Minibinder variants against an Enterococcus HTH merR-type domain-containing protein

The surface the binder covers on this Enterococcus HTH merR-type domain-containing protein is made of helices and their connecting loops, mostly in the N-terminal part of the chain. It mixes aromatic and aliphatic side chains with polar and charged ones. All structures and binding outcomes described here are computed predictions, and none comes from an experiment.

Target sequence: MKTYRTAEVANIVGLHPNTIRRYEEWELIPIPPRAENGYRVFTDYHIETIKIAQVAFQIEVLQSGLRLTMVEMVKAVARYDFEEAQSLLDRYLELVDQEIADAHDVINVAEELLAGKTEDEPLLLTRSEAAEYLGVTSEALRNWERNGLLTIKRSKNNYRTYDNEDIKRLKIIRTLRSAKYSLAAILRMLNAIDQEKQDTIKTLLNPTDPDDSIITACDNLIDSLEKAKSNARELKTQVVEMQERFFN

Starting binder, 71 residues: SDEEILQELIADPEDGEDNYLALAVYLDNSPDGNSEEVQRDIDRMMQAFKEGKKEELAEAIIEIMKKHGLR

Co-folded model of the target and the binder:
């Protein structure tokens, strides 16, 4: 079996020698045995595990929280646990698929609102009337307002009133909640253009050609998730090849 | 905003660890990965993590991401 010193491994994978030591400390590779002179002894398995880690982290997914699953997958390969590594990749793919489906649901809701819009009769609903109209509780509407998902005007009598734009925004929020999006995720989606001009529900409900900002944000997310999906499928193949090469 | 990102990283230490590891691996593989600056940035994050300094780690992650155009 061919063996390598730390500097040789670093040169092969294009990393600093200190990075190879850190990968051991981070449990991203098996602990290398020591030769009589105290040098670390690396094998082809260590090199291929480092390459798995490089592929695993080349796609940035900070926003979705998928990173933990991928970190655990690399650690499983480092432990020679190929069944667990494949299971974690399957879970990653399932989570990515669910997020893609959720993004499509948002696009579908936005498109339905755009397609079905004609000039609406003015609405001015109280909170209880809006809750009944939408099929949600008044407590849900209060919670959404408290968390910043919408700002509701007050009437002359200091009651909250919900106009046509508010109702359209609430329909989108209701649909996103039904798709199990967190309130924080919904807020980020509603603020897709976050700089200054808040093209929010008003833009969605009064469309001009061209693209709606929430539809564009969802399309960009889907593109990123498709890349993550393709990358994970490549990793499943690489893990199989690694198992076959080293353990049968 | 930077403050919102910072509070998210502090509130969930598991995300902080995962964010720092992925950032470190990304930087190691960049064209500048062998530079003294990148290696110092990685060591700063690792030291803050080992010492349990959650706020320092979160601040380091944000600063390093901004430096390298990832934010």
């Amino acid at each position: 079996m061919k063996t390598y010193r730390t500097a040789e491994v670093a040169n092969i994978v294009g990393l600093h020698p200190n990075t190879i030591r850190r990968y051991e400390e981070w449990e991203l590779i098996p602990i290398p045995p020591r030769a009589e002179n105290g040098y670390r002894v690396f094998t082809d398995y260590h090199i291929e595990t480092i390459k798995i880690a490089q592929v695993a982290f080349q796609i940035e997914v900070l926003q979705s929280g998928l990173r933990l699953t991928m970190v655990e997958m690399v650690k499983a390969v480092a432990r020679y646990d190929f069944e667990e590594a494949q299971s974690l990749l399957d879970r990653y793919l399932e989570l990515v698929d669910q997020e893609i489906a959720d993004a499509h649901d948002v696009i579908n809701v936005a498109e339905e609102l755009l397609a079905g819009k004609t000039e609406d009769e003015p609405l001015l609903l109280t909170r209880s009337e809006a809750a009944e109209y939408l099929g949600v509780t008044s407590e849900a509407l209060r919670n959404w307002e408290r968390n910043g998902l919408l700002t509701i005007k007050r009437s002359k009598n200091n009651y909250r009133t919900y106009d046509n734009e508010d109702i359209k925004r609430l329909k989108i929020i209701r649909t996103l909640r039904s798709a199990k999006y967190s309130l924080a995720a919904i807020l980020r989606m509603l603020n897709a253009i976050d700089q200054e001009k808040q093209d929010t529900i008003k833009t969605l409900l009064n469309p001009t050609d061209p693209d709606d900002s929430i539809i564009t944000a969802c399309d960009n997310l889907i593109d990123s998730l498709e890349k993550a999906k393709s990358n994970a499928r490549e990793l499943k193949t690489q893990v199989v090849e690694m198992q076959e090469r080293f353990f049968n | 905003s930077d403050e919102e990102i910072l509070q998210e990283l502090i509130a969930d230490p598991e995300d902080g660890e995962d964010n720092y590891l992925a950032l470190a691996v990304y930087l190691d593989n960049s064209p500048d990965g062998n530079s003294e600056e990148v290696q110092r940035d990685i060591d700063r994050m690792m030291q803050a993590f080992k010492e349990g300094k959650k706020e320092e780690l979160a601040e380091a992650i944000i600063e390093i991401m901004k430096k390298h155009g990832l934010r």

At the start, binder helix 2 lies across the target's Tyr23, Trp26, Phe57 and Leu68, while helix 3 meets the target's Arg22 and Glu25. Each mutant is made from the best design so far and compared with it.

With A24L, predicted affinity falls. Binder Ala24, in helix 2, rests against target Trp26, and with leucine there the binder has no reliably modelled position. A likely reading is that the space beside the indole ring suits a methyl group better than a long, branched side chain. Ala24 stays.

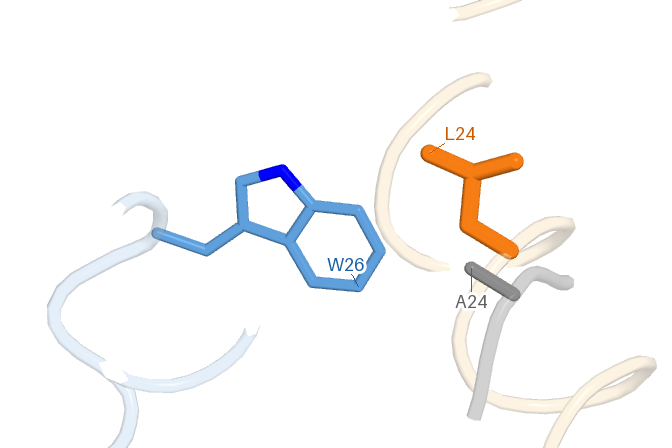
A24L beside target Trp26, with the old side chain in gray, the new one in orange and the target in blue. In every panel, a dashed line is a polar contact in that particular model; the discussion ignores those that don't recur across predictions.

D18A greatly improves predicted binding. The binder's Asp18, in helix 2, lies against target Leu68, whereas alanine touches both Leu68 and Val71. Taking a carboxylate off this nonpolar patch probably saves the cost of stripping water from a charge. Elsewhere, binder Glu17 gains a salt bridge to target Lys75, and binder Asp28 loses its bridge to target Arg22. D18A is carried forward.

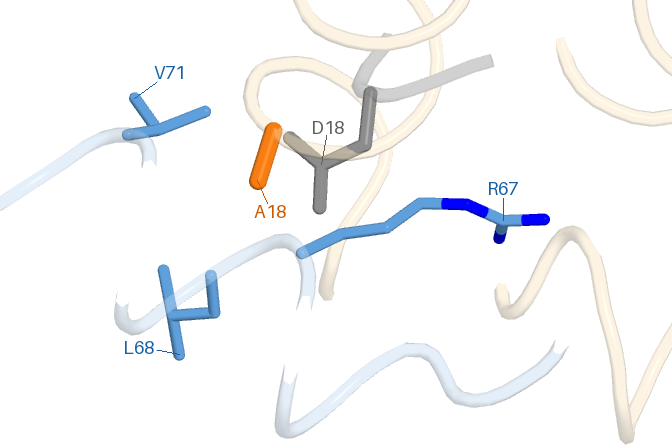
D18A with target Arg67, Leu68 and Val71.

For E17Y+A18L+N29Y+I42R, predicted affinity falls sharply. Before the edits, binder Glu17 pairs with target Lys75, Ala18 sits on target Leu68 and Val71, Asn29 hydrogen-bonds to target Gln54, and Ile42 leans on target Arg22 and Trp26. The mutant yields no dependable complex, so its contacts are unknown. Every replacement is larger, and one could put a positive charge beside target Arg22, but no single edit can be blamed. None is kept.

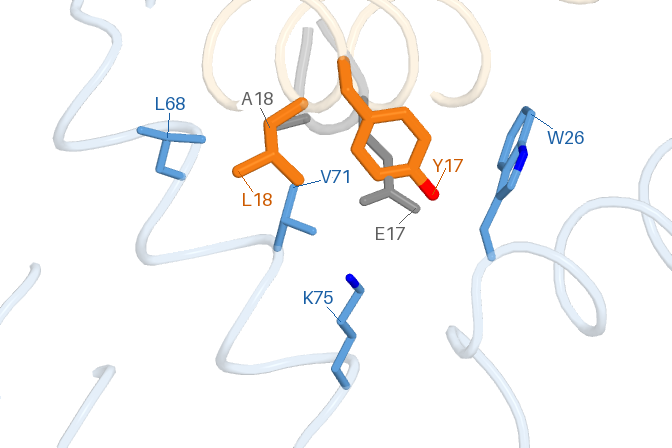
A18L and E17Y with target Trp26, Leu68, Val71 and Lys75.

I42V leaves predicted binding about the same. Valine at this helix 3 position touches target Arg22 and Trp26 just as isoleucine does, and binder Asp28 regains its salt bridge to target Arg22. The extra carbon of isoleucine appears to add little. The best design so far retains Ile42.

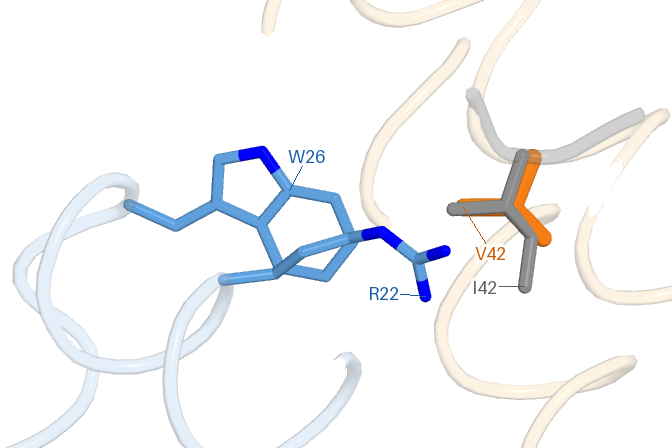
I42V with target Arg22 and Trp26.

The mutant D2L+I10D+A18K+Q39E has much lower predicted affinity. The binder shifts, and in helix 1 neither Leu2 nor Asp10 holds a stable contact, although Ile10 had a backbone hydrogen bond to target Arg67. Binder Lys18 brings charge back to target Leu68 and loses Val71. In helix 3, Glu39 hydrogen-bonds to target Asn18, where Gln39 had reached Arg22. The links from binder Glu17 to target Lys75 and from binder Asn19 to target Arg67 also go. Any of these changes could contribute, and the set is dropped.

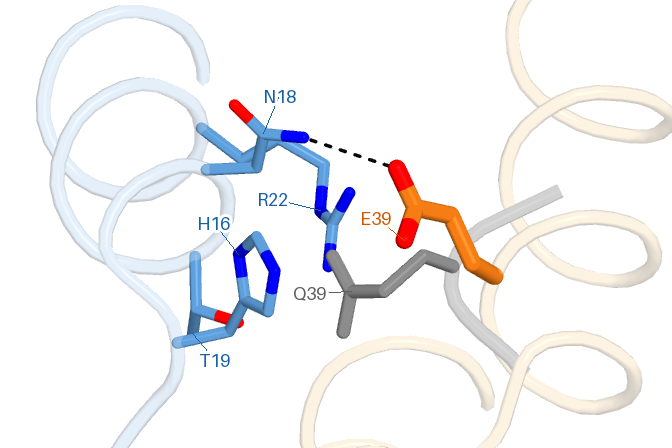
Q39E with target His16, Asn18, Thr19 and Arg22.

Made alone, D2L strongly reduces predicted binding. Binder Asp2 only grazes target Leu183, and leucine only grazes target Glu60, so the direct contacts do not explain the result. Farther away, binder Tyr20 loses its hydrogen bond to target Trp26, and binder Ala22 and Ile42 lose their packing against target Arg67 and Trp26, respectively. New salt bridges from binder Asp12 to target Lys180 and from binder Asp28 to target Arg22 evidently do not compensate. Asp2 stays.

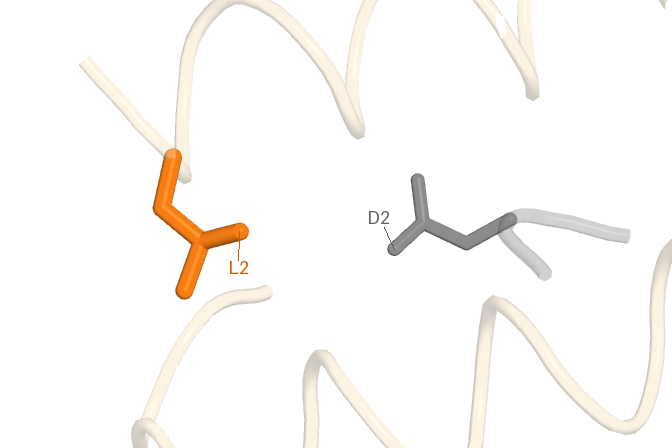
D2L, with the old binder laid onto the new pose and no target residue near enough to draw.

With M65E, predicted affinity rises. Binder Met65, in helix 4, makes only glancing contact with target Glu60 and Arg67, while glutamate forms a salt bridge with Arg67. Trading a marginal contact for a charge pair plausibly explains the gain. The binder also shifts, bringing its Glu8 against target Ser182 and its Glu14 into a salt bridge with target Lys180, though its Arg71 now sits near that same positive lysine. M65E joins D18A in the best design so far.

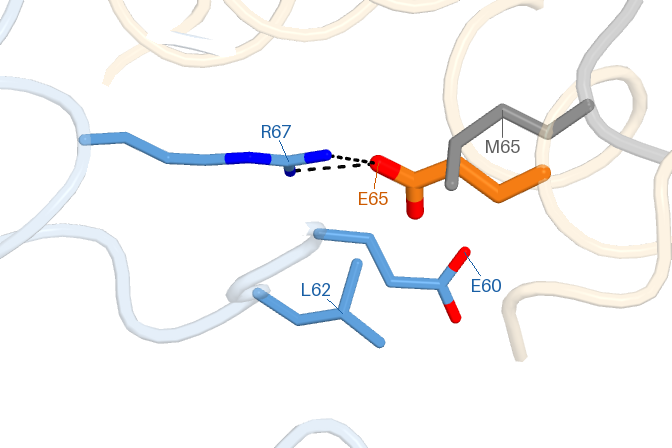
M65E with target Glu60, Leu62 and Arg67.

Y26D brings a large fall in predicted affinity. The binder's Tyr26, in helix 2, lies against target Gln58 and Glu60 and hydrogen-bonds to the latter. Aspartate makes no lasting contact, probably because it is too short to replace the ring and carries the same charge as target Glu60. Binder Asn19 also loses its hydrogen bond to target Ser64, although binder Asp15 gains one. Tyr26 is retained.

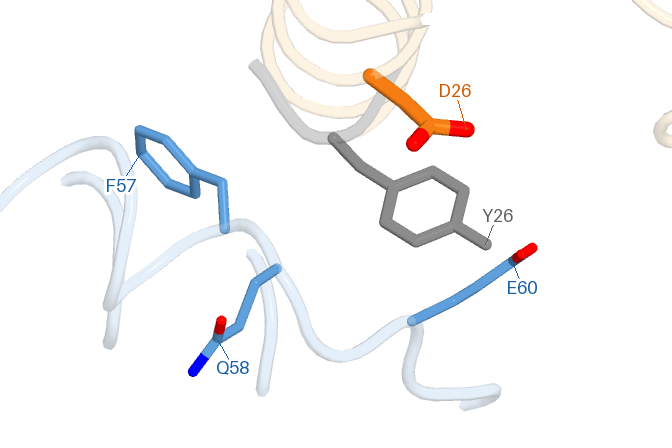
Y26D with target Phe57, Gln58 and Glu60.

After E14Q+A18V+Y20M+Y26R, predicted binding is greatly reduced. These edits all lie in binder helix 2. Gln14 gives up the salt bridge to target Lys180, and Met20 only brushes target Trp26, where tyrosine had both packed and hydrogen-bonded. Val18 touches target Arg67 as well as Leu68, and Arg26 pairs with target Glu60 but leaves Gln58. Weaker coverage of the target's aromatic rings may matter, since binder Ala22 also leaves target Phe57, but the effects cannot be separated. The edits are discarded.

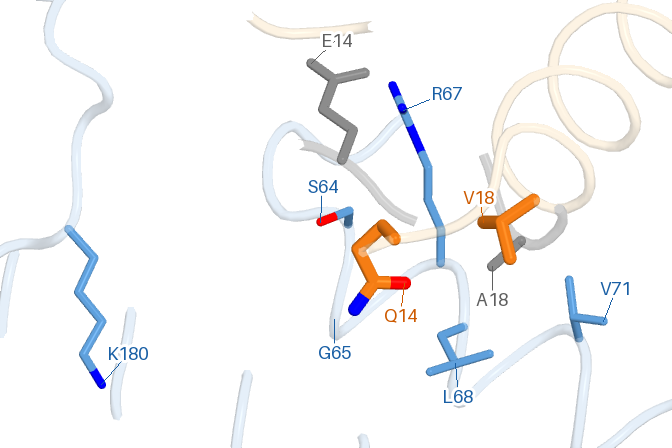
A18V and E14Q with target Ser64, Arg67, Leu68, Val71 and Lys180.

E8L+A11L+A24M+V25W lowers predicted affinity steeply. In the parent, binder Glu8 forms a salt bridge with target Arg177 and, like its helix 1 neighbor Ala11, touches target Leu183. Binder Ala24 meets target Trp26, and Val25 fits against target Tyr23 and Phe57. The mutant cannot be placed on the target with confidence. Crowding at the aromatic patch would agree with A24L, though the helix 1 edits may also contribute. Nothing is carried forward.

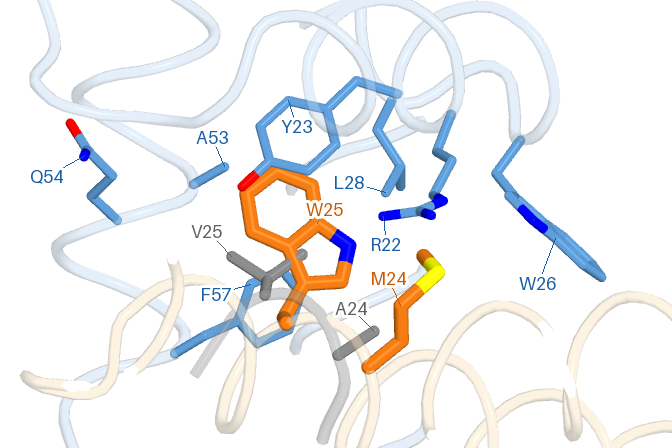
V25W and A24M among target residues including Tyr23, Trp26, Leu28 and Phe57.

With E17K, predicted binding is much reduced. Binder Glu17 forms a salt bridge with target Lys75, and lysine turns that pair into neighboring positive charges, making repulsion a likely cause. Binder Glu14 also loses target Lys180 and ends up near the like-charged target Glu72. Glu17 stays.

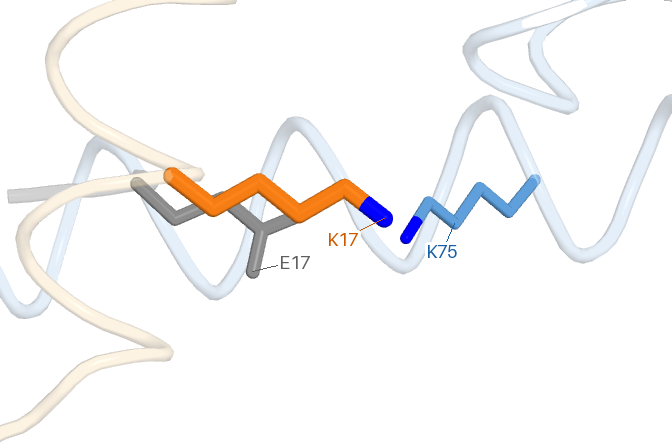
E17K with target Lys75.

For D15H+V25F+N29M+R71D, predicted affinity drops a long way. Binder His15 gains a hydrogen bond to target Ser64, and Phe25 reaches target Trp26 and Leu28 in addition to Tyr23 and Phe57. Binder Met29 touches target Gln54 and Phe57 without asparagine's hydrogen bond, and the terminal Asp71 leaves target Lys180. The whole binder moves, losing contacts that include its Asn19 bond to target Ser64. The larger ring may push helix 2 out of place, although no edit is isolated here. The set is not kept.

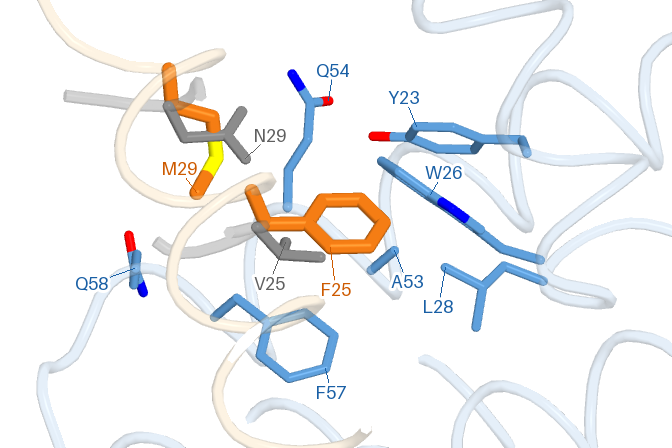
V25F and N29M with target Tyr23, Trp26, Leu28, Gln54 and Phe57.

E17R cuts predicted affinity heavily. The binder's new arginine finds a salt bridge with target Glu72, but it remains close to target Lys75, the former partner of glutamate. Together with E17K, this suggests that positive charge is poorly tolerated here even when an acidic partner is within reach. Glu17 again stays.

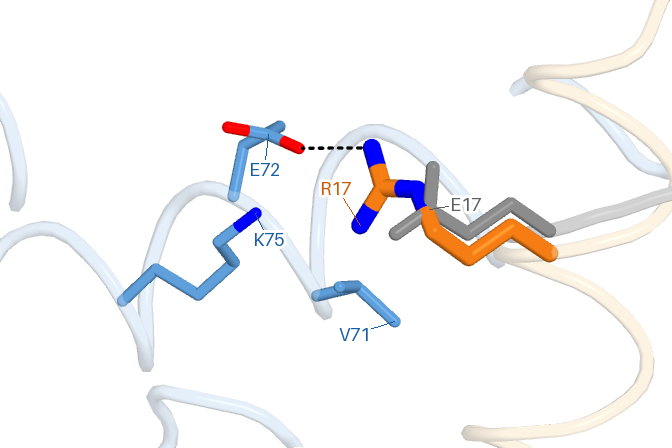
E17R with target Val71, Glu72 and Lys75.

With D15I+L21I+D28H+I42V, predicted binding is improved. Binder Asp15 hardly reaches target Leu68, whereas Ile15 settles against both Ser64 and Leu68. Binder Ile21 keeps leucine's contacts with target Trp26 and Val71 and adds Leu28. Binder His28 still lies on target Thr19 but hydrogen-bonds to Arg22 instead, and Val42 preserves the contacts of Ile42.

Broader nonpolar packing is a reasonable explanation, but credit cannot go to one edit, and I42V was neutral on its own earlier. The gain comes despite losing the salt bridges from binder Glu14 to target Lys180 and from binder Glu17 to target Lys75. The penalty for E17K and E17R may therefore owe more to added positive charge than to a missing bridge. All four edits are carried forward.

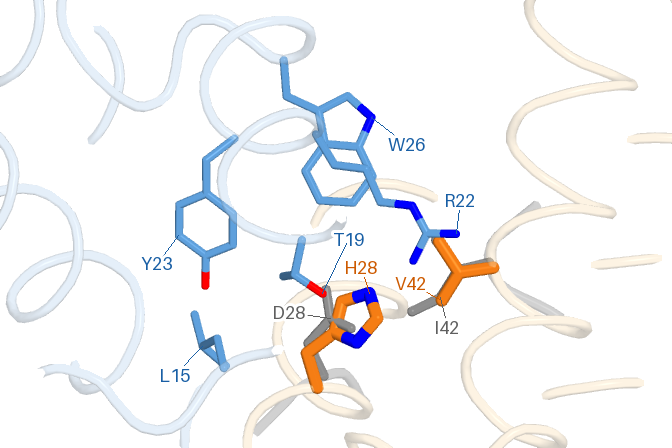
D28H and I42V with target Leu15, Thr19, Arg22, Tyr23 and Trp26.

After I15V, predicted binding is essentially unchanged. The binder's shorter valine only skims target Ser64 and Leu68, where isoleucine sits closely against them. Tight packing at this position therefore seems to matter little. Ile15 is retained.

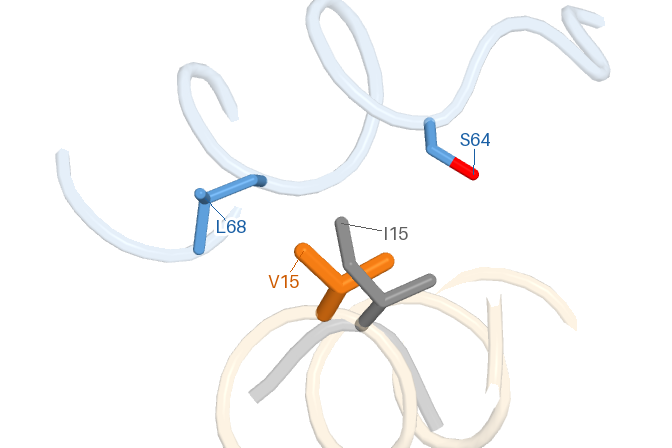
I15V with target Ser64 and Leu68.

The best design overall is D15I+D18A+L21I+D28H+I42V+M65E. Its predicted binding is far better than that of the start, and its interface is modelled with confidence.

Final sequence: SDEEILQELIADPEIGEANYIALAVYLHNSPDGNSEEVQRDVDRMMQAFKEGKKEELAEAIIEIEKKHGLR

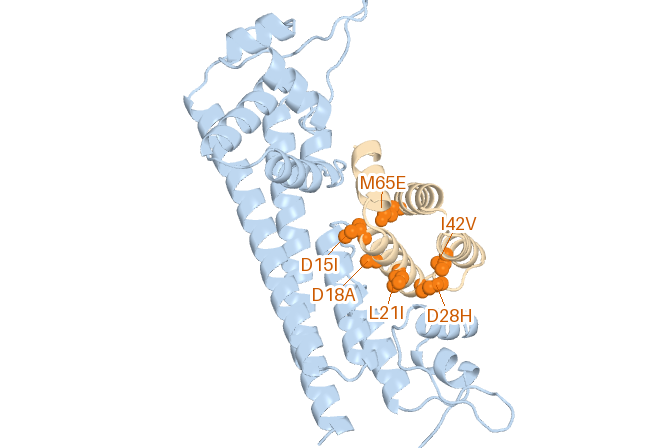
The whole final complex, with the target in pale blue, the binder in pale orange and the side chains that differ from the start as orange spheres.

The predictions favor a binder whose helix 2 lays compact nonpolar side chains on the target's hydrophobic surface. That means binder Ala18 on target Leu68 and Val71, Ile21 on target Trp26, Leu28 and Val71, Ala22 on target Phe57, Ala24 on target Trp26, and Val25 among the target's aromatic rings. Single edits support alanine at positions 18 and 24, while positions 15 and 42 accept either isoleucine or valine. Binder tyrosines flank this core, with Tyr20 on target Trp26 and Tyr26 on target Gln58 and Glu60.

Around the core, the favored design matches the target's polar groups. Binder Glu65 pairs with target Arg67, binder His28, Gln39 and Asp43 engage target Arg22, and binder Lys50 pairs with target Glu25. The binder's Asn19 hydrogen-bonds to target Ser64 and Arg67, and its Asn29 to the backbone of target Gln54. Of these polar residues, only Glu65 is tested by a single edit.

On the binder, the predictions argue against aspartate at position 18 or 26, leucine at 24, positive charge at 17 and, for reasons the contacts leave open, leucine at 2. Large aromatic side chains at position 25 also look unfavorable, though that evidence comes only from combined edits.